Nanobody mutations on the helix and loop surface of Wag31

The surface in question, on the mycobacterial cell wall synthesis protein Wag31, combines a helix face with neighbouring loops. It offers acidic, basic and greasy side chains close together, along with exposed backbone. Wag31 helps direct growth at the poles of mycobacterial cells. The binder is a nanobody, a single antibody domain that reaches its target mainly through three loops, CDR1, CDR2 and CDR3. Everything below, structures and binding effects alike, was predicted by computation; nothing was measured in the laboratory.

Target sequence: MSAMSRVLTAEDVRNAEFSKPPIGKRGYDKKSVDDFLQLVARRLDGLGHLSADDVRNIGFPKPPMFQRGYDEDEVDALLDAVVATLEL

Starting nanobody: DVQLVESGGGLVQPGGSLRLSCAASGRNFRLQAFGWFRQAPGKAREFVVAIRFSGRTVDAVSLEGRFTISRDNAKNTVYLQINSLRPEDTAVYYCASPEEYDIDDGRRESEYDYWGQGTLVTVSS

Backbone model:
Amino acid sequence: MSAMSRVLTAEDVRNAEFSKPPIGKRGYDKKSVDDFLQLVARRLDGLGHLSADDVRNIGFPKPPMFQRGYDEDEVDALLDAVVATLEL
Amino acid sequence: DVQLVESGGGLVQPGGSLRLSCAASGRNFRLQAFGWFRQAPGKAREFVVAIRFSGRTVDAVSLEGRFTISRDNAKNTVYLQINSLRPEDTAVYYCASPEEYDIDDGRRESEYDYWGQGTLVTVSS
Repeated sequence: MSAMSRVLTAEDVRNAEFSKPPIGKRGYDKKSVDDFLQLVARRLDGLGHLSADDVRNIGFPKPPMFQRGYDEDEVDALLDAVVATLEL
Repeated sequence: DVQLVESGGGLVQPGGSLRLSCAASGRNFRLQAFGWFRQAPGKAREFVVAIRFSGRTVDAVSLEGRFTISRDNAKNTVYLQINSLRPEDTAVYYCASPEEYDIDDGRRESEYDYWGQGTLVTVSS
């Protein structure tokens, strides 16, 4: 009974942590990601109307100058898992 | 922490059209849902129309599609297009937004936490 038998929960999303992006990359703006993950968590609790397509189409700006955001690959991986969960 | 400012109200003739604006600030506008409500003199405030961040809308059935909401994410502005104006459309029009970013039903005032000051539309009789 592996991780594949388990759906992603709102708690998983609320507790998600992301690394800094690799050297030379600025990543995704932290506030923008954090705000969107609130909508995701709400939807995984069965509220709101966020769809898998909404998650697929979301884009995040770069962080403010002289700040490093969240690693893009890690955020994208979480959102891919959210899409998979919403499509079950 | 959302600030909402309505504008565009005024005196109009029956059968005319008007576009109201709601300027929003203080949060990530792109993710916000918005609703328009109106309050005629001596009446309870009533739902007009709402829009989710995705662009999907919810209308009041009784208004026969004469009210169209739209959003311009580049300008942080929500619009209400009012067509075929009637004297009974005379009211103060309010823009509103939920704390939770999204709406469930969208028609209930209780879903909305932030409210503008309103803009008056008067349709001559």

Residues are numbered sequentially along each chain, not by an antibody scheme. On the target, the helix face presents Ser32, Asp35, Phe36, Gln38, Leu39 and Arg42. Beside it lie the loop Leu47, Gly48, His49 and Leu50, then Asp54 on another helical stretch and the loop Ile58, Gly59 and Phe60. The starting nanobody had no reliably modelled placement on this surface, so its contacts could not be assigned. Each candidate below was built on the working design of the moment and compared with it.

The first candidate carried Phe53→Ser in CDR2. What Phe53 touched could not be said, because the starting complex was not reliably placed. The candidate was predicted to bind worse, and the starting nanobody remained the working design. Serine had no dependable contacts either. It is much smaller and less greasy than phenylalanine, which may have cost packing, but the models cannot show this.

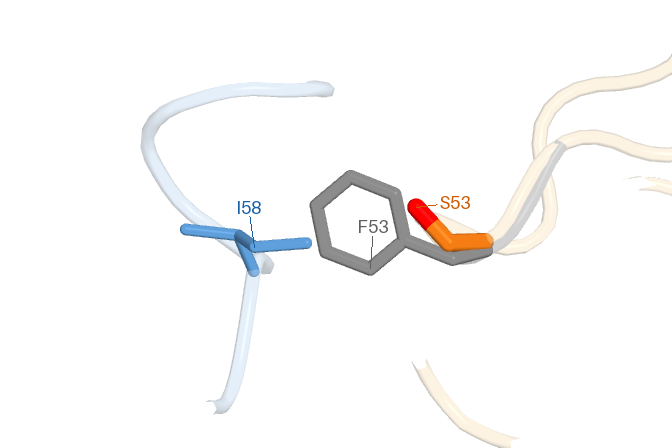
Close-up of binder Phe53→Ser near target Ile58, with the old side chain gray, the new one orange and the target blue, the old binder being laid onto the new pose. The close-ups each come from a single predicted structure, whose polar contacts are dashed; a bond that most other predictions lack is treated as absent in the text.

Next came Ser54→Asn/Arg56→Trp in CDR2 with Ile103→Leu/Asp104→Glu in CDR3, again from the starting nanobody and with no trustworthy earlier contacts. The change brought a large predicted gain, and all four mutations were carried forward. The complex now had a well-defined modelled interface. Binder Asn54 hydrogen-bonded to target Asp54, and the backbone of Leu103 to His49. Glu104 formed a salt bridge with Arg42, packed against Leu47 and hydrogen-bonded to the backbone of Gly48, while its own backbone bonded to His49. Trp56 had no lasting contact. The acid at 104 suits basic Arg42, but the gain belongs to the set, since no mutation was tested separately here.

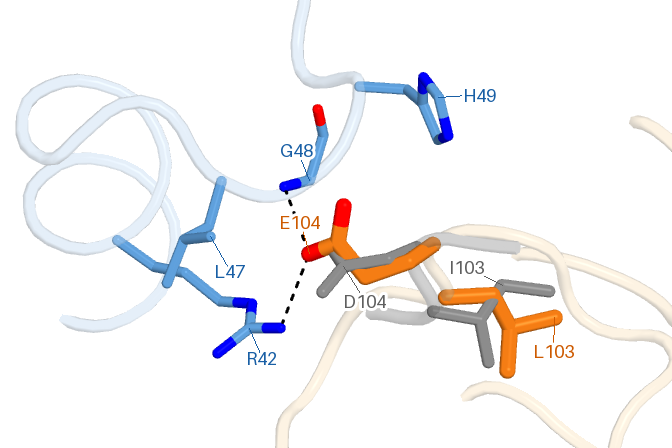
Close-up of binder Asp104→Glu and Ile103→Leu, with target Arg42, Leu47, Gly48 and His49.

Asp113→Ala followed, late in CDR3, at a residue with no lasting contact with the target. It was predicted to be helpful, a plain gain, and the alanine joined the working design. Ala113 did not touch the target either, so the contacts do not explain the improvement.

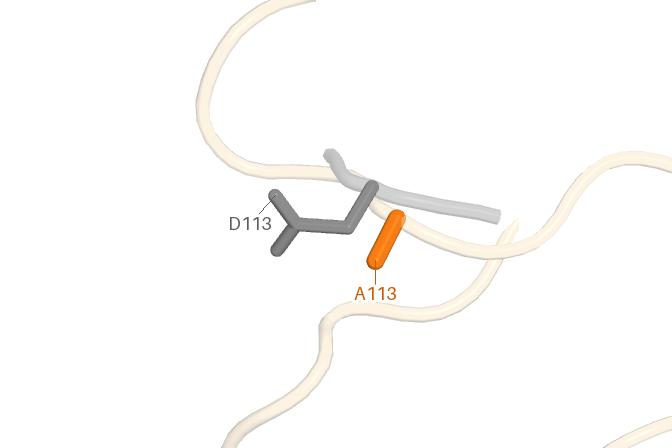
Close-up of binder Asp113→Ala, where no target residue lies close enough to be drawn.

The next candidate tested Glu104→Leu. In the working design, Glu104 held Arg42 through a salt bridge, packed on Leu47 and bonded to the loop at Gly48 and His49. The modelled interface deteriorated badly, and Glu104 was kept. Leu104 preserved the packing on Leu47 and the backbone bond to His49, but not the salt bridge or the bond to Gly48. Elsewhere, Arg52 lost its salt bridge with Asp54, and Asp102 its packing on Gly48. The likeliest reason is that leucine has no charge to offer Arg42.

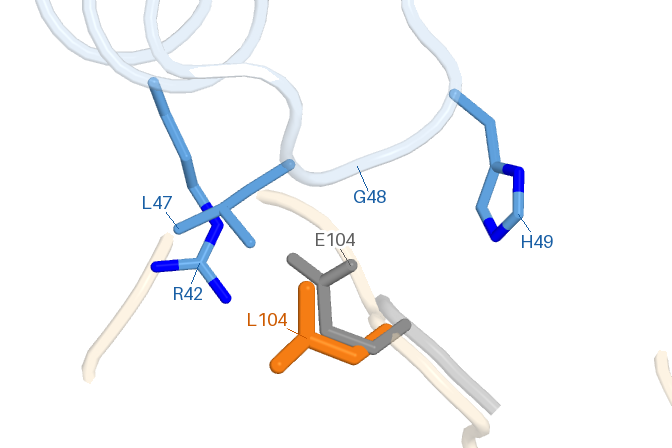
Close-up of binder Glu104→Leu, with target Arg42, Leu47, Gly48 and His49.

Asn28→His/Arg52→Asn/Asn54→Lys/Asp102→Ser then altered all three loops. Asn28 had hydrogen-bonded to Asp35. Arg52 packed on His49, bonded to its backbone and formed a salt bridge with Asp54, which Asn54 also contacted. Asp102 packed on Leu39 and Gly48 and bonded to the backbone of His49. The combination was predicted to destabilize the complex severely, so the working design stood. None of the four new residues had a dependable placement. Losing the charge of Arg52 opposite Asp54 may have contributed, but the four effects cannot be separated.

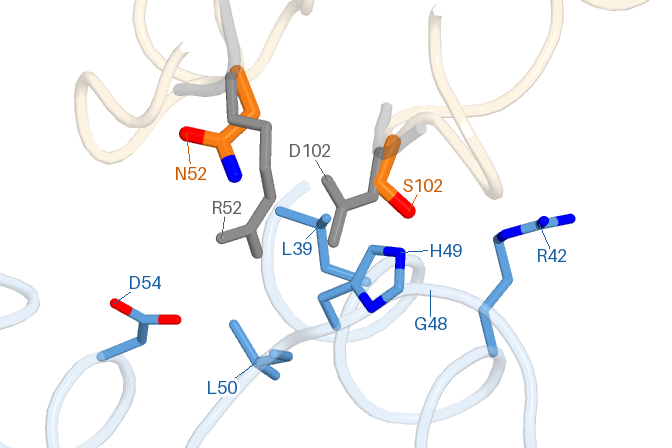
Close-up of binder Asp102→Ser and Arg52→Asn, the variant laid onto the earlier design's pose, with target Leu39, Arg42, Gly48, His49, Leu50 and Asp54.

Glu100→Tyr addressed another CDR3 residue facing Arg42, which Glu100 both packed against and held by a salt bridge. The result was a predicted loss, plain but not among the largest, and Glu100 stayed. Tyr100 still packed on Arg42, but without the salt bridge. The Arg52 link to Asp54 and the packing of Tyr101 on Gln38 also disappeared. Tyrosine can supply contact area but not the negative charge, which probably explains part of the loss.

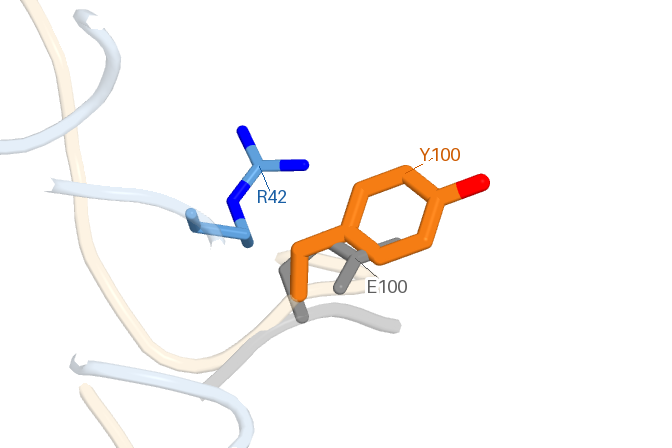
Close-up of binder Glu100→Tyr beside target Arg42.

With Asn28→Asp, the nanobody exchanged a neutral residue that hydrogen-bonded to Asp35 for an acid of similar size. This candidate was predicted to bind worse, again by a plain margin, and was not adopted. Asp28 sat close to Asp35, and repulsion between the two negative charges is the likely reason.

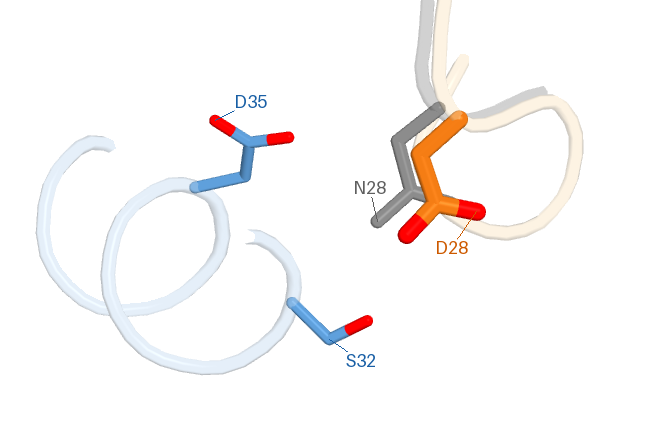
Close-up of binder Asn28→Asp, with target Ser32 and Asp35.

A further combination was Arg30→Gln/Leu103→Tyr/Glu104→Thr. Arg30 had hydrogen-bonded to the backbone of Gly59, Leu103 made only slight contact with Gly48 and His49, and Glu104 held Arg42 and the adjoining loop. The three together were predicted to be very harmful, and the working design did not change. No dependable contacts could be assigned to the replacements. Threonine's lack of charge opposite Arg42 is one plausible cause, though its share of the loss is unknown.

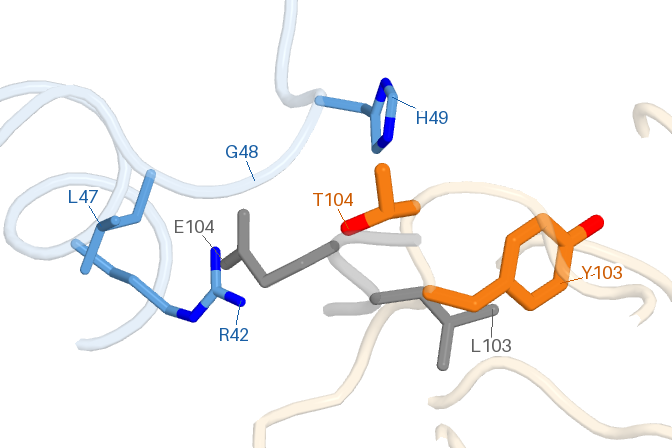
Close-up of binder Glu104→Thr and Leu103→Tyr, with target Arg42, Leu47, Gly48 and His49.

Arg52→Gln/Asn54→Lys/Glu100→Asp/Glu104→Tyr changed four contact residues. Arg52 and Asn54 both engaged Asp54, Arg52 also held His49, and Glu100 and Glu104 both paired with Arg42. The outcome was a large predicted loss, and none of the mutations was retained. The new side chains had no reliable modelled position. The set removed the charges of Arg52 and Glu104, each of which had faced an opposite charge, and that may be why it failed; the separate contributions remain unknown.

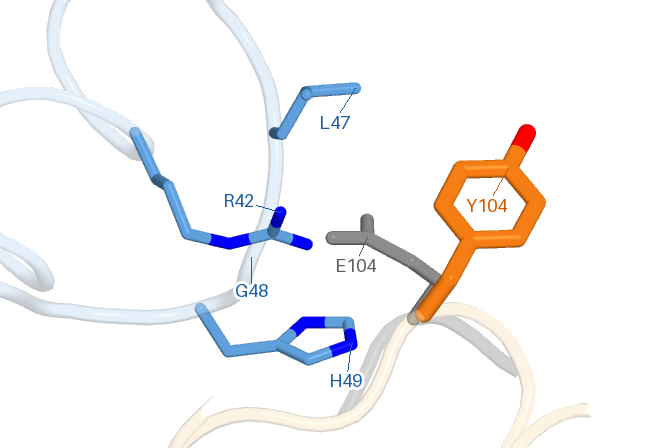
Close-up of binder Glu104→Tyr, with target Arg42, Leu47, Gly48 and His49.

Asn28→Asp/Glu104→Asp/Arg108→Tyr came next. Asn28 was the partner of Asp35 and Glu104 that of Arg42, whereas Arg108 had no lasting contact. The modelled interface deteriorated greatly, leaving the working design in place. Asp104 kept the salt bridge and the bonds to Gly48 and His49 but no longer packed on Leu47. Asp28 again lay near Asp35, and Tyr108 touched nothing consistently. The Arg52 salt bridge with Asp54 and the packing of Phe53 on Leu39 were also gone. Aspartate is shorter than glutamate, which could account for the lost packing at Leu47, though not for the whole result.

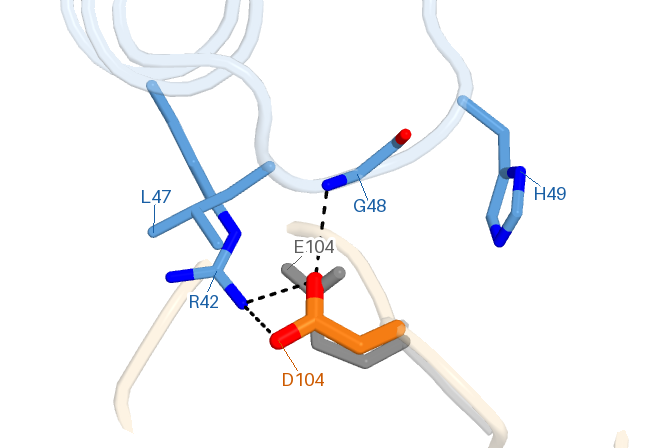
Close-up of binder Glu104→Asp, with target Arg42, Leu47, Gly48 and His49.

Glu100→Gly tested the same position as the earlier tyrosine, removing the side chain that packed on Arg42 and formed a salt bridge with it. The candidate was predicted to bind far worse and was set aside. Gly100 had no lasting contact with the target. Glycine offers neither charge nor a side chain to pack, which fits the loss.

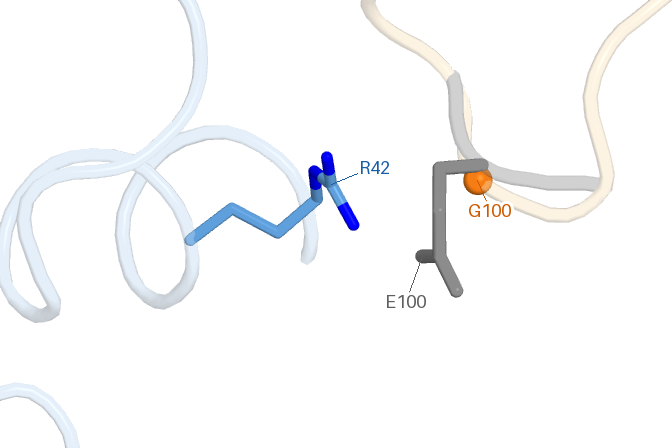
Close-up of binder Glu100→Gly beside target Arg42.

Gln32→Glu/Glu99→Asp/Glu100→Tyr returned tyrosine to position 100 in new company. Gln32 and Glu99 had no lasting target contacts, while Glu100 packed on and paired with Arg42. This time there was a plain predicted gain, and all three mutations entered the working design. Tyr100 packed on Arg42 without a salt bridge, and the backbone of Tyr101 gained a hydrogen bond to Arg42, while Leu31 lost its packing on Leu39. Glu32 and Asp99 remained out of contact. Since tyrosine alone had been predicted to do harm, its companions seem to matter, but the contacts do not show how.

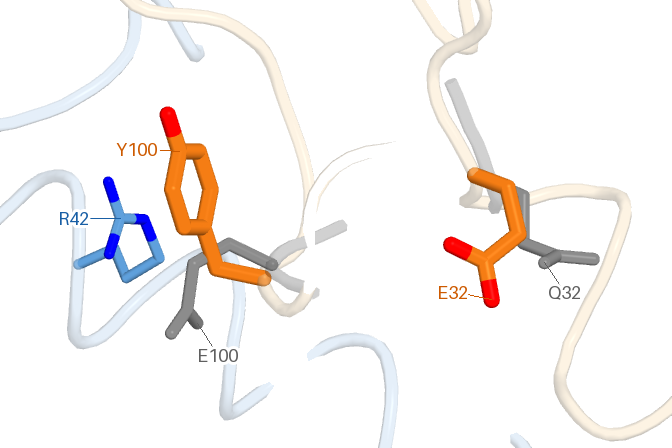
Close-up of binder Glu100→Tyr and Gln32→Glu, with target Arg42.

Asp102→Leu was then tried at a CDR3 residue that packed on Leu39 and Gly48 and hydrogen-bonded to the backbone of His49 and Leu50. The mutation was predicted to destabilize the complex strongly, and Asp102 was retained. Leu102 could not be placed with any certainty. Its side chain cannot form hydrogen bonds, so it could not have replaced those to the loop backbone.

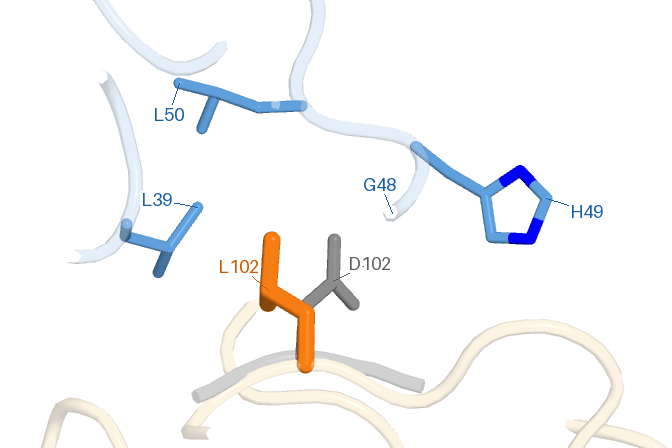
Close-up of binder Asp102→Leu, the variant laid onto the earlier design's pose, with target Leu39, Gly48, His49 and Leu50.

Arg30→Tyr removed the CDR1 arginine that hydrogen-bonded to the backbone of Gly59. A large predicted loss followed, and the arginine stayed. Tyr30 packed on Ile58 instead. The salt bridge between Arg52 and Asp54 was lost, as were the packing of Tyr101 on Gln38 and its backbone bond to Arg42. Greasy contact with Ile58 apparently did not make up for the lost polar contacts.

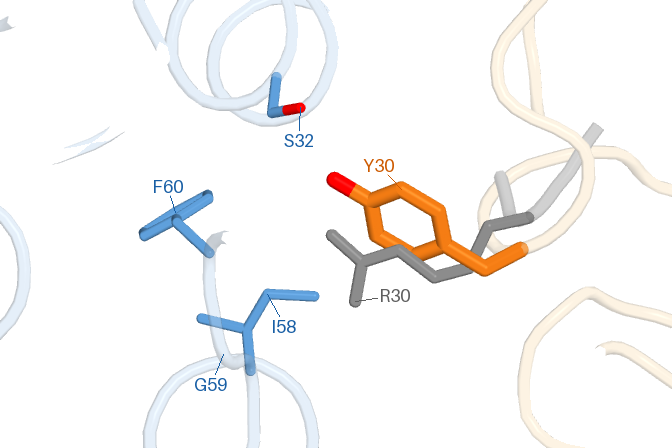
Close-up of binder Arg30→Tyr, with target Ser32, Ile58, Gly59 and Phe60.

Tyr101→Asp/Asp102→His/Leu103→Phe replaced three neighbours in CDR3. Tyr101 packed on Asp35, Gln38 and Leu39, and its backbone bonded to Arg42. Asp102 held the loop backbone at His49 and Leu50, and Leu103 made light contact nearby. Together the mutations were predicted to be severely harmful, and the working design was unchanged. No trustworthy contacts remained to compare. A negative charge at 101, close to Asp35, may have been unfavorable, but the three changes cannot be told apart.

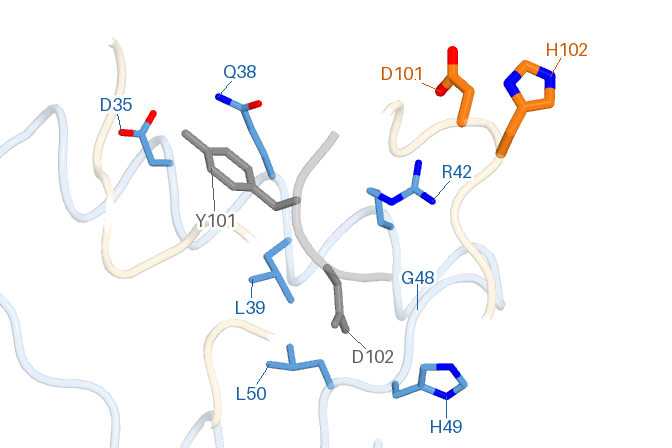
Close-up of binder Tyr101→Asp and Asp102→His, the variant laid onto the earlier design's pose, with target Asp35, Gln38, Leu39, Arg42, Gly48, His49 and Leu50.

Phe53→Met/Tyr101→Asp/Leu103→Phe kept Asp102 but altered CDR2 as well. Phe53 packed on Leu39, Leu50 and Asp54, Tyr101 lay across the helix, and Leu103 touched Gly48 and His49 lightly. This candidate too was predicted to bind far worse and was not carried forward. The replacements again lacked a dependable placement. Swapping aromatic Tyr101 for a small acid could have cost packing on Leu39, though the effect of Met53 cannot be isolated.

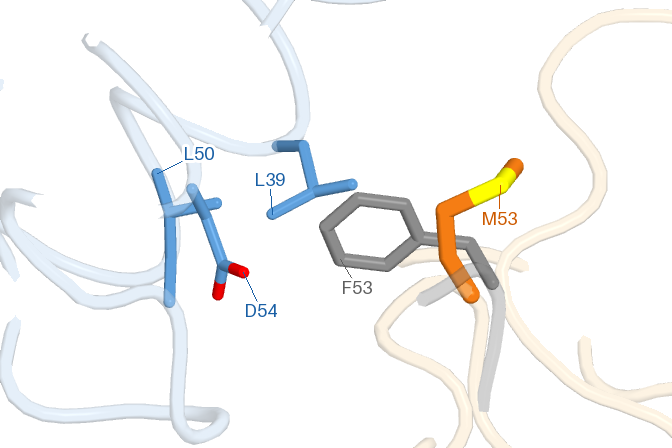
Close-up of binder Phe53→Met, the variant laid onto the earlier design's pose, with target Leu39, Leu50 and Asp54.

The best design overall was therefore the one that gained Gln32→Glu/Glu99→Asp/Glu100→Tyr, on top of the five mutations accepted before it. It was predicted to bind far better than the starting nanobody, with a confidently modelled interface.

Best design: DVQLVESGGGLVQPGGSLRLSCAASGRNFRLEAFGWFRQAPGKAREFVVAIRFNGWTVDAVSLEGRFTISRDNAKNTVYLQINSLRPEDTAVYYCASPDYYDLEDGRRESEYAYWGQGTLVTVSS

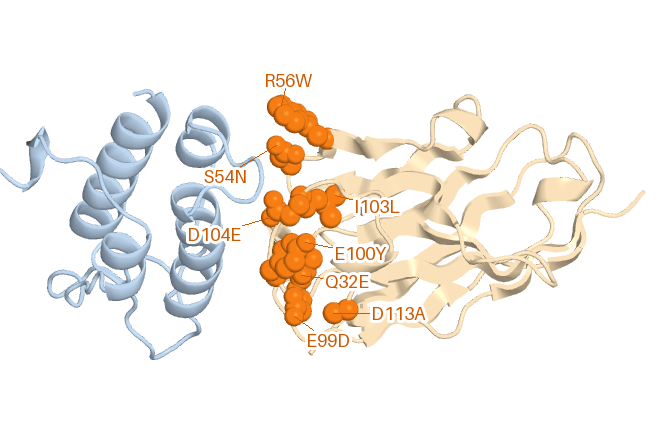
The whole complex of the best design, with the target pale blue, the binder pale orange and the side chains that differ from the start shown as orange spheres.

The predictions favor a binder that matches charge along this surface and fills the greasy ground between. Glu104 should face Arg42: leucine alone was predicted to do great harm, and threonine, tyrosine and aspartate each failed within combinations. Arg52 suits Asp54 and His49, though its replacements were tested only alongside other changes. In CDR1, a neutral hydrogen-bonding residue such as Asn28 is favored beside Asp35, where an added acid was predicted to hurt, and Arg30 is favored at Gly59. Asp102 should keep its grip on the loop backbone at His49 and Leu50.

Phe53 and Tyr101 call for broad aromatic side chains over Leu39 and its neighbours, although the evidence against Met53 and Asp101 comes from combinations. Asn54 is favored opposite Asp54, while lysine there failed only in mixed sets. Position 100 depends on context: tyrosine was predicted to be harmful alone but was part of a helpful trio, and glycine was strongly disfavored. What to avoid, then, is an acid beside Asp35, the loss of charge opposite Arg42 at position 104, and a greasy side chain where Asp102 meets the loop. The predicted benefit of Ala113 remains unexplained by contacts, a reminder that they do not tell the whole story.